Biochemist: The target is aminopyrimidine aminohydrolase from a Chloroflexota bacterium: MIDLALRPSARLKNASEPILAAILEHPFLRELVDGSLPRAVFREYVKQDWLYLEEFLRTTALIATKSHDAVMMKTLLKRTEFLVSMEHHFHHKHAAELGVDFARPSWEMNSANYAYTRHMLYAAASGTIVEALGALLPCPCVYIHVGDVLYRGPRPRDPMYAEWIEFYGPGPLAERTRELEEIFDELASRASPDELARAERNYLISARYEWMFWDAPYRALTWPV

The starting design is a 94-residue minibinder: MKELNKEEKKEFAEKMIKIAEKIIKESDNEDHKEEARSAIEVLKIVLEGPDEDDFDLEDDLDYTFMLYDPDGNIYSFFIMMDPKGIKVWPITFN

In silico complex, binder last:
């Protein structure tokens, strides 16, 4: 049951709760926590995340052009660039252990990554700023939710997996994500019911793609053709 | 990640400046040395604190640093500066 007094971003998070529950039960995350996740699976996930982040940044640039407020435009660009920069630091720090050369990426998106990024780009190109932010927000919002839950639990012996949990727990990523939610809440407070419905649809689709983003490397899913 | 308190920030900043100085002196990688020089400038602000006037009208400043020391260790940390103060998050903190 949705509390109508909740902020728009909180209502979207509540609507996604069954998807968040499925994500937390995914074997990728369970094996990351207990330390048994095969390194090849984690490597593929990181390689896909590297490609994803370029499209996340491109999506943010498109969304920023929809802002009528120079301060909001600047803030959106700064916050999302910082999130991407933080992710890049995790990637570069572990590049040697993973055996990945991020300076010369030679791999391609899997089908889940491609579909996810094209969903975000389409929402950013075709929709209002509220509809587009609906598609964008699950990326950081799902991660800080997962991070918050996992942070309260045990740490794997694997230092890289333990650091992954710390990275998405309380900290600068969570703080800047909340600021993105505040921007969404302000804009959504003035949006029409149709706009909000489309933003919710986009949000739920992105949350499903987040589950698929972990599932594809776990199952070694590739293009069928 | 745990935000460092006031004493921890100063101790961390002093440690990282020493590491950055070693990188500048000993590394043969110019990108690593440039990152270390940039980090020193920001870490000095953390160590000494900003004057009140430095925060009055500017946008917030977010920094990500990665220091590759000559011994093969990697030190990664984030610094956020805004009117509420300076926040420091090392990725690996003892």
């Amino acid at each position: 049951m949705i509390d109508l007094a909740l902020r728009p971003s909180a209502r979207l998070k509540n609507a996604s709760e069954p998807i968040l529950a499925a994500i937390l039960e995914h074997p990728f995350l369970r094996e990351l926590v207990d330390g048994s996740l095969p390194r090849a699976v984690f490597r593929e996930y990181v390689k896909q995340d590297w490609l994803y982040l370029e499209e996340f940044l491109r999506t943010t640039a498109l969304i920023a052009t929809k802002s009528h407020d120079a301060v909001m435009m600047k803030t959106l660009l700064k916050r999302t660039e910082f999130l991407v920069s933080m992710e890049h630091h995790f990637h570069h720090k572990h590049a040697a252990e993973l055996g990945v050369d991020f300076a010369r990426p030679s791999w391609e998106m899997n089908s889940a990554n491609y579909a996810y990024t094209r969903h975000m780009l389409y929402a950013a190109a075709s929709g209002t700023i509220v509809e587009a932010l609906g598609a964008l927000l699950p990326c950081p919002c799902v991660y800080i939710h997962v991070g918050d839950v996992l942070y309260r639990g045990p740490r794997p012996r694997d230092p890289m997996y333990a650091e992954w949990i710390e990275f998405y727990g309380p900290g600068p990523l969570a703080e800047r994500t909340r600021e993105l939610e505040e921007i969404f809440d302000e804009l959504a407070s003035r949006a029409s019911p149709d706009e909000l419905a489309r933003a919710e649809r986009n949000y739920l689709i992105s949350a499903r793609y987040e589950w698929m983003f972990w599932d594809a490397p776990y199952r070694a899913l590739t293009w069928p053709v | 990640m745990k935000e460092l308190n006031k004493e921890e920030k100063k101790e961390f900043a002093e440690k990282m400046i020493k590491i950055a100085e070693k990188i500048i002196k000993e590394s043969d990688n110019e990108d690593h040395k440039e990152e270390a020089r940039s980090a020193i400038e920001v870490l000095k602000i953390v160590l000494e604190g900003p004057d009140e006037d430095d925060f009055d009208l500017e946008d917030d400043l977010d920094y990500t640093f990665m220091l590759y020391d000559p011994d093969g260790n990697i030190y990664s940390f984030f610094i956020m500066m805004d009117p509420k103060g300076i926040k420091v998050w090392p990725i690996t903190f003892n």

Where does it sit?

Structural biologist: Its three strands and nearby loops cover a mostly helical site, where target F82, M86, F167 and P172 lie among charged residues such as R79, K93, E175 and R176. All structures and outcomes here are computed, not measured.

Biochemist: The first trial makes binder edits K87->N and T92->I. On strand 3, K87 forms a salt bridge with target E175; loop residue T92 grazes target K93. Is binding diminished?

Structural biologist: Yes, predicted binding is diminished, so both are dropped. I92 still grazes target K93, while N87 has no lasting contact. The lost bridge is the likely cost.

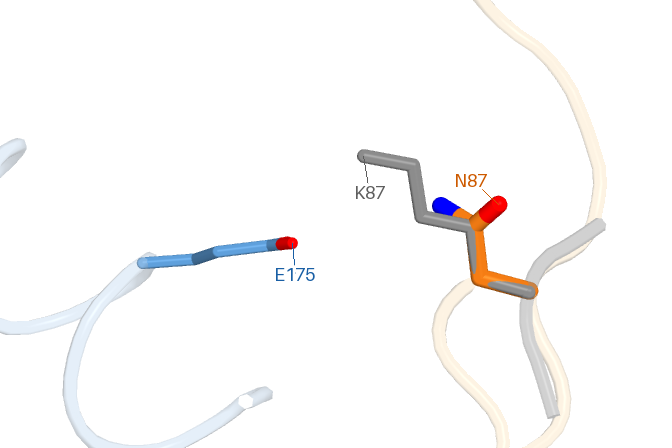
K87->N beside target E175, with the old side chain gray, the new one orange and target residues blue. The close-ups each come from a single predicted structure, whose polar contacts are dashed; only those that persist from model to model count as bonds in the text.

Biochemist: Next come F65->I, on strand 1, and T92->N. The old residues only brush target H89 and K93, respectively. What happens to complex formation?

Structural biologist: It is predicted to be favoured, and both edits enter the working design. I65 still brushes target H89, and N92 skims target K93 and E163. Such faint contacts don't explain the gain.

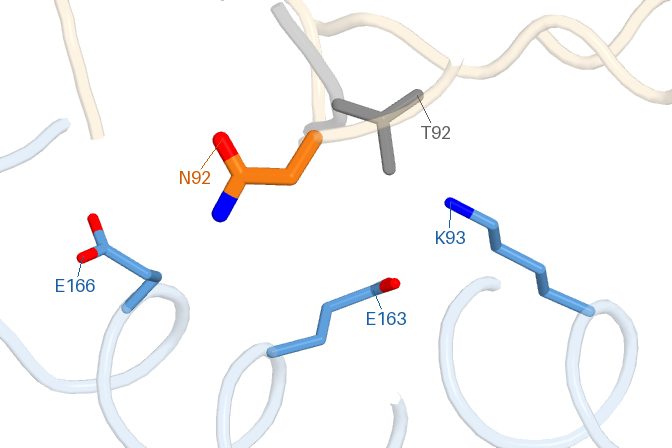
T92->N near target K93, E163 and E166.

Biochemist: M80, on strand 2, rests against target F82, P172, E175 and R176; loop residue F93 has no stable contact. Could M80->Y with F93->E cost some grip?

Structural biologist: Yes, the modelled grip loosens sharply, and neither stays. Y80 hydrogen-bonds to target R176 and E179 but leaves F82 and P172, and binder D82 loses its bridge to target R176. Lost nonpolar packing may be responsible, though E93, also without stable contacts, could contribute.

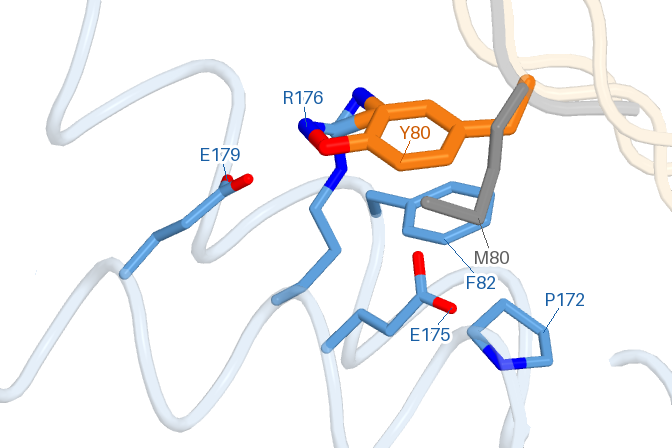
M80->Y among target F82, P172, R176 and E179.

Biochemist: Binder N92 skims target K93 and E163. Does binding rise after N92->S?

Structural biologist: No, predicted binding stays about flat, so N92 remains. S92 gains a backbone hydrogen bond to target K93 while binder M1 loses one to target E166, perhaps an even trade.

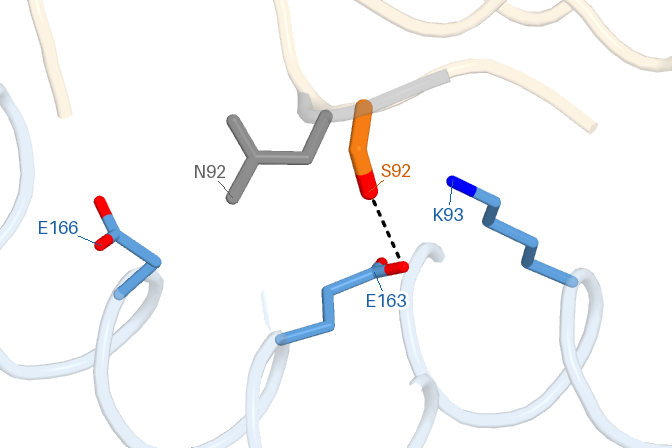
N92->S near target K93, E163 and E166.

Biochemist: Binder loop residue I91 leans on target E163. Does I91->F diminish binding?

Structural biologist: No, predicted binding is enhanced, and F91 joins the working design. It contacts target F90, E163 and F167 and makes a backbone hydrogen bond to K93, against which binder S76 now settles. The aromatic packing probably outweighs two hydrogen bonds lost elsewhere.

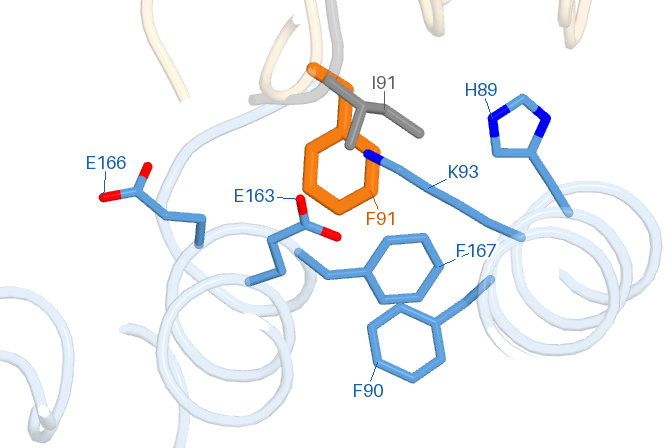
I91->F with target F90, K93, E163 and F167.

Biochemist: M66, on strand 1, lies against target H89 and K93, and binder N92 grazes that lysine. How do M66->D and N92->T affect complex formation?

Structural biologist: It is predicted to be strongly disfavoured; both are discarded. D66 hydrogen-bonds to target H89 but leaves K93, T92 meets target E163, and binder F91 loses target F90. Short, charged aspartate may replace methionine poorly, although neither edit is isolated.

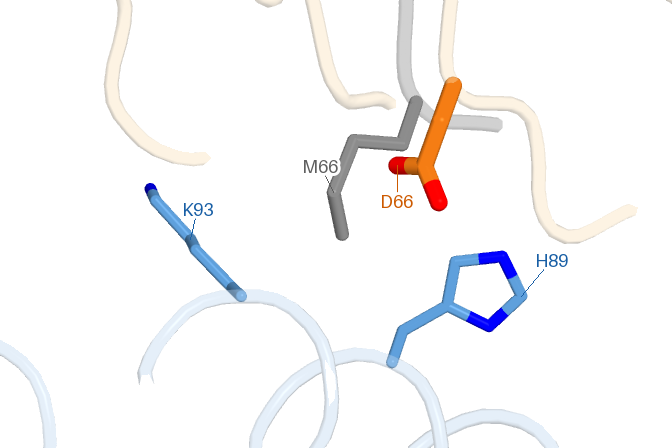
M66->D beside target H89 and K93.

Biochemist: M66->E replaces that same methionine, alongside D82->E. Binder loop residue D82 bridges to target R176, close to E179. Could the grip suffer?

Structural biologist: Yes, it is predicted to loosen, so neither is kept. E66 contacts target H89 and hydrogen-bonds to H92, but again leaves K93. E82 keeps the bridge, near both target E175 and E179. Both trials with an acid at 66 suggest that methionine's packing suits this spot better.

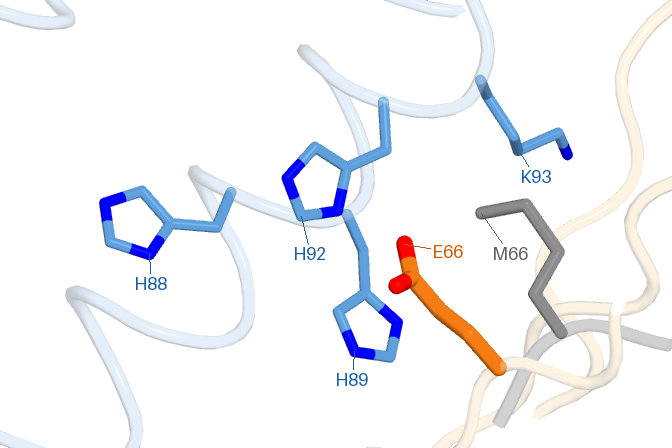
M66->E near target H89, H92 and K93.

Biochemist: L47, on helix 2, has no persistent contact, while M80 touches target F82, P172, E175 and R176. Does binding rise with L47->R and M80->F?

Structural biologist: No, computed binding is roughly level, and the working design stands. R47 stays uninvolved and F80 keeps all four partners. A ring apparently fits, so the earlier tyrosine setback may reflect its hydroxyl or the accompanying F93->E.

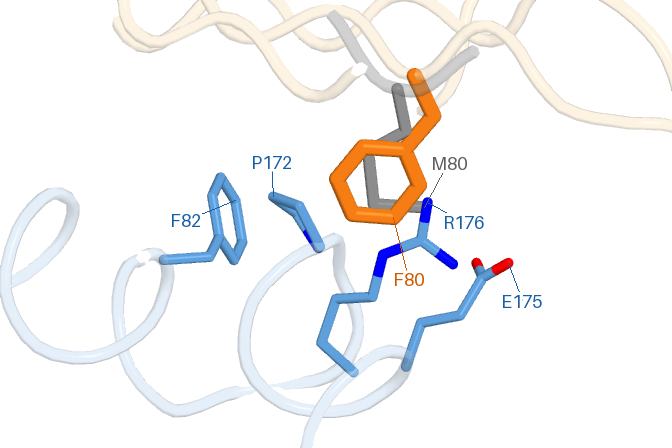
M80->F among target F82, P172, E175 and R176.

Biochemist: Now P50->A accompanies D82->E. Loop residue P50 has no regular partner; D82 pairs with target R176. Is binding diminished?

Structural biologist: No, it is predicted to be about the same, and neither is adopted. A50 gains no contact and E82 preserves the bridge. That tolerance points toward M66->E as the costly half of the earlier pair.

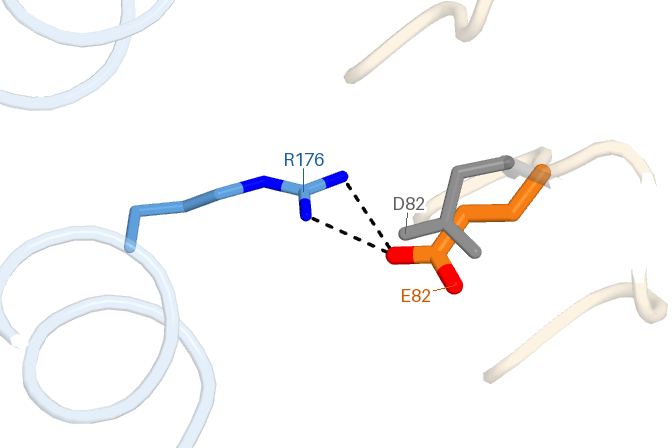
D82->E beside target R176.

Biochemist: Binder loop residue E3 sits near the like charge of target E175. S76, on strand 2, hydrogen-bonds to target H89 and touches K93. What do you expect from E3->R with S76->Q?

Structural biologist: Complex formation is predicted to be heavily disfavoured, so both go. R3 hardly reaches target E175, and Q76 loses the hydrogen bond, merely brushing its neighbours. Binder M1 also loses target E166 and F167. Glutamine may be too long here, but either edit could be responsible.

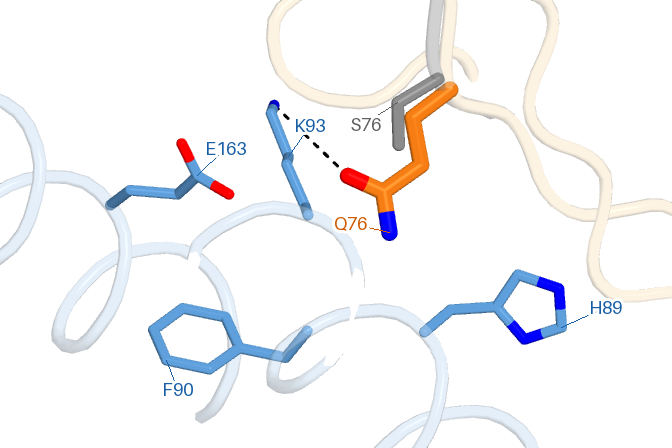
S76->Q near target H89, F90, K93 and E163.

Biochemist: D62, on strand 1, touches target F82 and bridges to R176. Could D62->F cost some grip?

Structural biologist: Yes, the predicted grip loosens, and D62 stays. F62 meets target F82 and M86 but cannot form the bridge, and binder T64 and M80 lose target F82. Although binder D60 picks up target R176, the ring seems to displace useful packing.

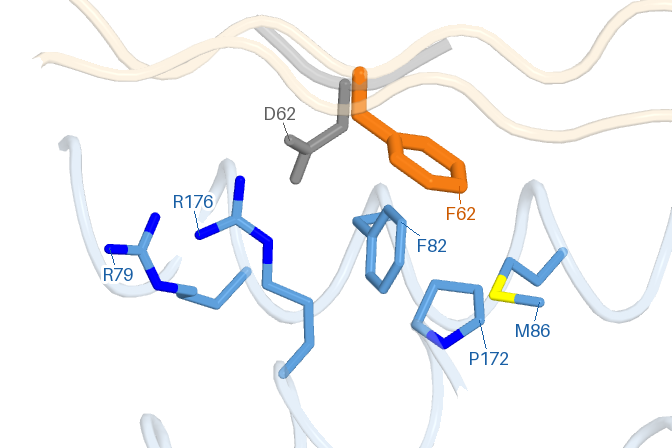
D62->F among target F82, M86 and R176.

Biochemist: The binder's terminal M1 lies against target F167 and P172, with backbone hydrogen bonds to E166 and P170. W89, on strand 3, covers target G171, P172 and E175. Does binding rise after M1->Y and W89->P?

Structural biologist: No, predicted binding falls steeply; neither carries forward. Y1 shifts to target P170 and G171 and hydrogen-bonds to E175, while P89 retains only target P172. Binder F78 and F91 each lose an aromatic partner. Proline offers less surface and may distort the strand, but the two edits' effects can't be separated.

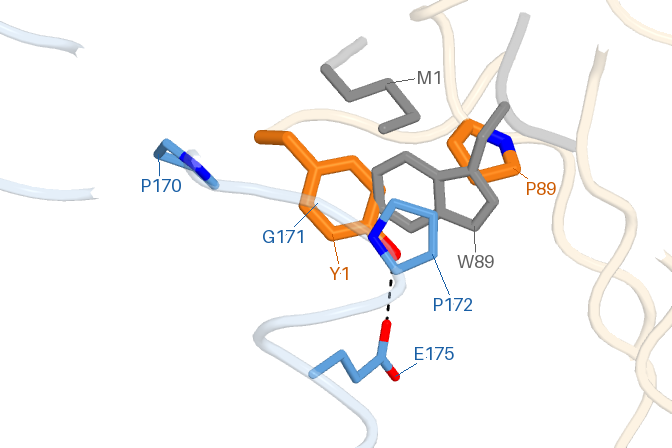
M1->Y and W89->P near target P170, G171, P172 and E175, with the old binder laid onto the new pose.

Biochemist: Back to binder D62, which contacts target F82 and R176. Is binding diminished by D62->E?

Structural biologist: Yes, it is predicted to weaken, so aspartate remains. E62 bridges to both target R79 and R176, but binder D82 loses its own bridge to that second arginine. The extra length plausibly upsets how the two acids share it.

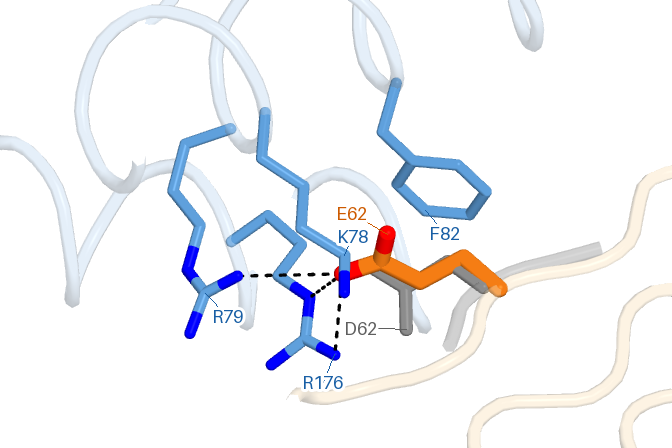
D62->E near target R79, F82 and R176.

Biochemist: Binder F91 nestles against target F90, E163 and F167. How does F91->K affect complex formation?

Structural biologist: It is predicted to be strongly disfavoured, and F91 is retained. K91 bridges to target E166 but gives up that packing, and binder S76 loses target H89 and K93. One salt bridge apparently cannot replace the aromatic cluster.

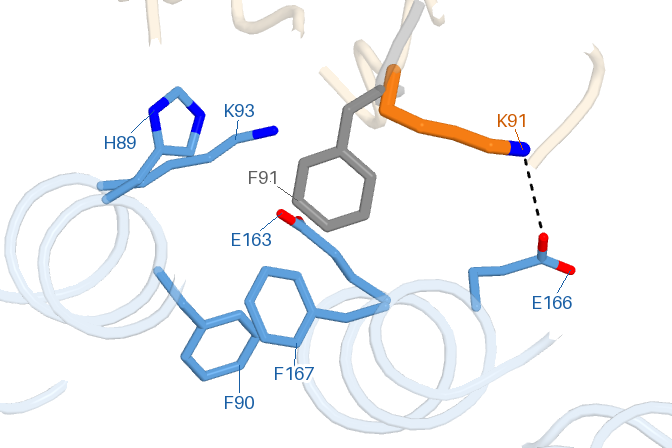
F91->K with target F90, E163, E166 and F167.

Biochemist: Binder M80 contacts target F82, P172, E175 and R176, and binder D82 bridges to that arginine. Could combining M80->F and D82->E cost any grip?

Structural biologist: No, the modelled grip stays much as before, leaving the working design unchanged. F80 keeps the same partners and E82 keeps the bridge, which probably explains the tolerance.

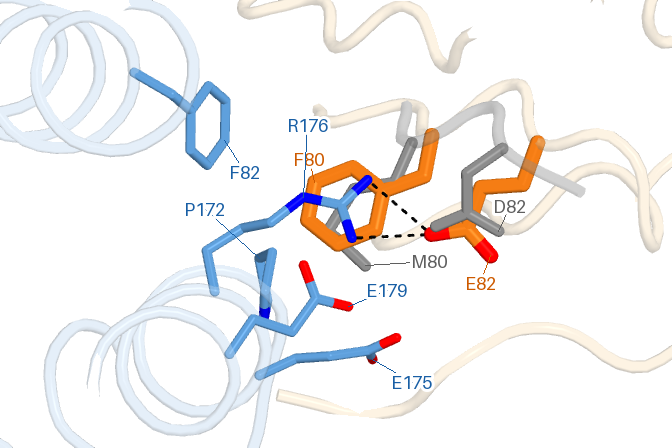
M80->F and D82->E among target F82, P172, E175, R176 and E179.

Biochemist: Which design comes out best overall?

Structural biologist: The one carrying F65->I, T92->N and I91->F: MKELNKEEKKEFAEKMIKIAEKIIKESDNEDHKEEARSAIEVLKIVLEGPDEDDFDLEDDLDYTIMLYDPDGNIYSFFIMMDPKGIKVWPFNFN

It is predicted to bind far better than the start, with a confidently modelled interface.

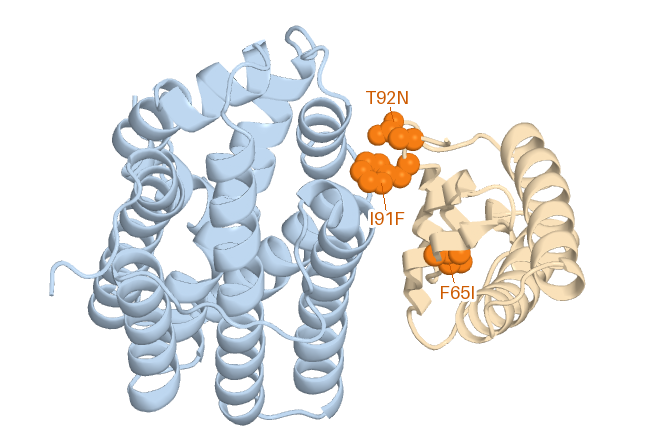
The final complex, with the target pale blue, the binder pale orange and side chains that differ from the start as orange spheres.

Biochemist: So what does this target want from a binder?

Structural biologist: The predictions favour a nonpolar centre edged with salt bridges. The clearest preferences are phenylalanine at binder position 91, against target F90 and F167, and a short acid at 62, facing target R176. Binder T64 and F78 supply central packing, though neither is varied. Position 80 accepts methionine or phenylalanine, and 82 either acid.

Paired edits suggest, less firmly, keeping the packing of binder M1, M66 and W89, a small hydrogen-bonding side chain at 76, and lysine at 87 opposite target E175. Avoid lengthening position 62 or trading nonpolar packing for polar contacts: designs with lysine at 91, acids at 66 or tyrosine at 80 all gain a salt bridge or hydrogen bond, yet are predicted to bind less well.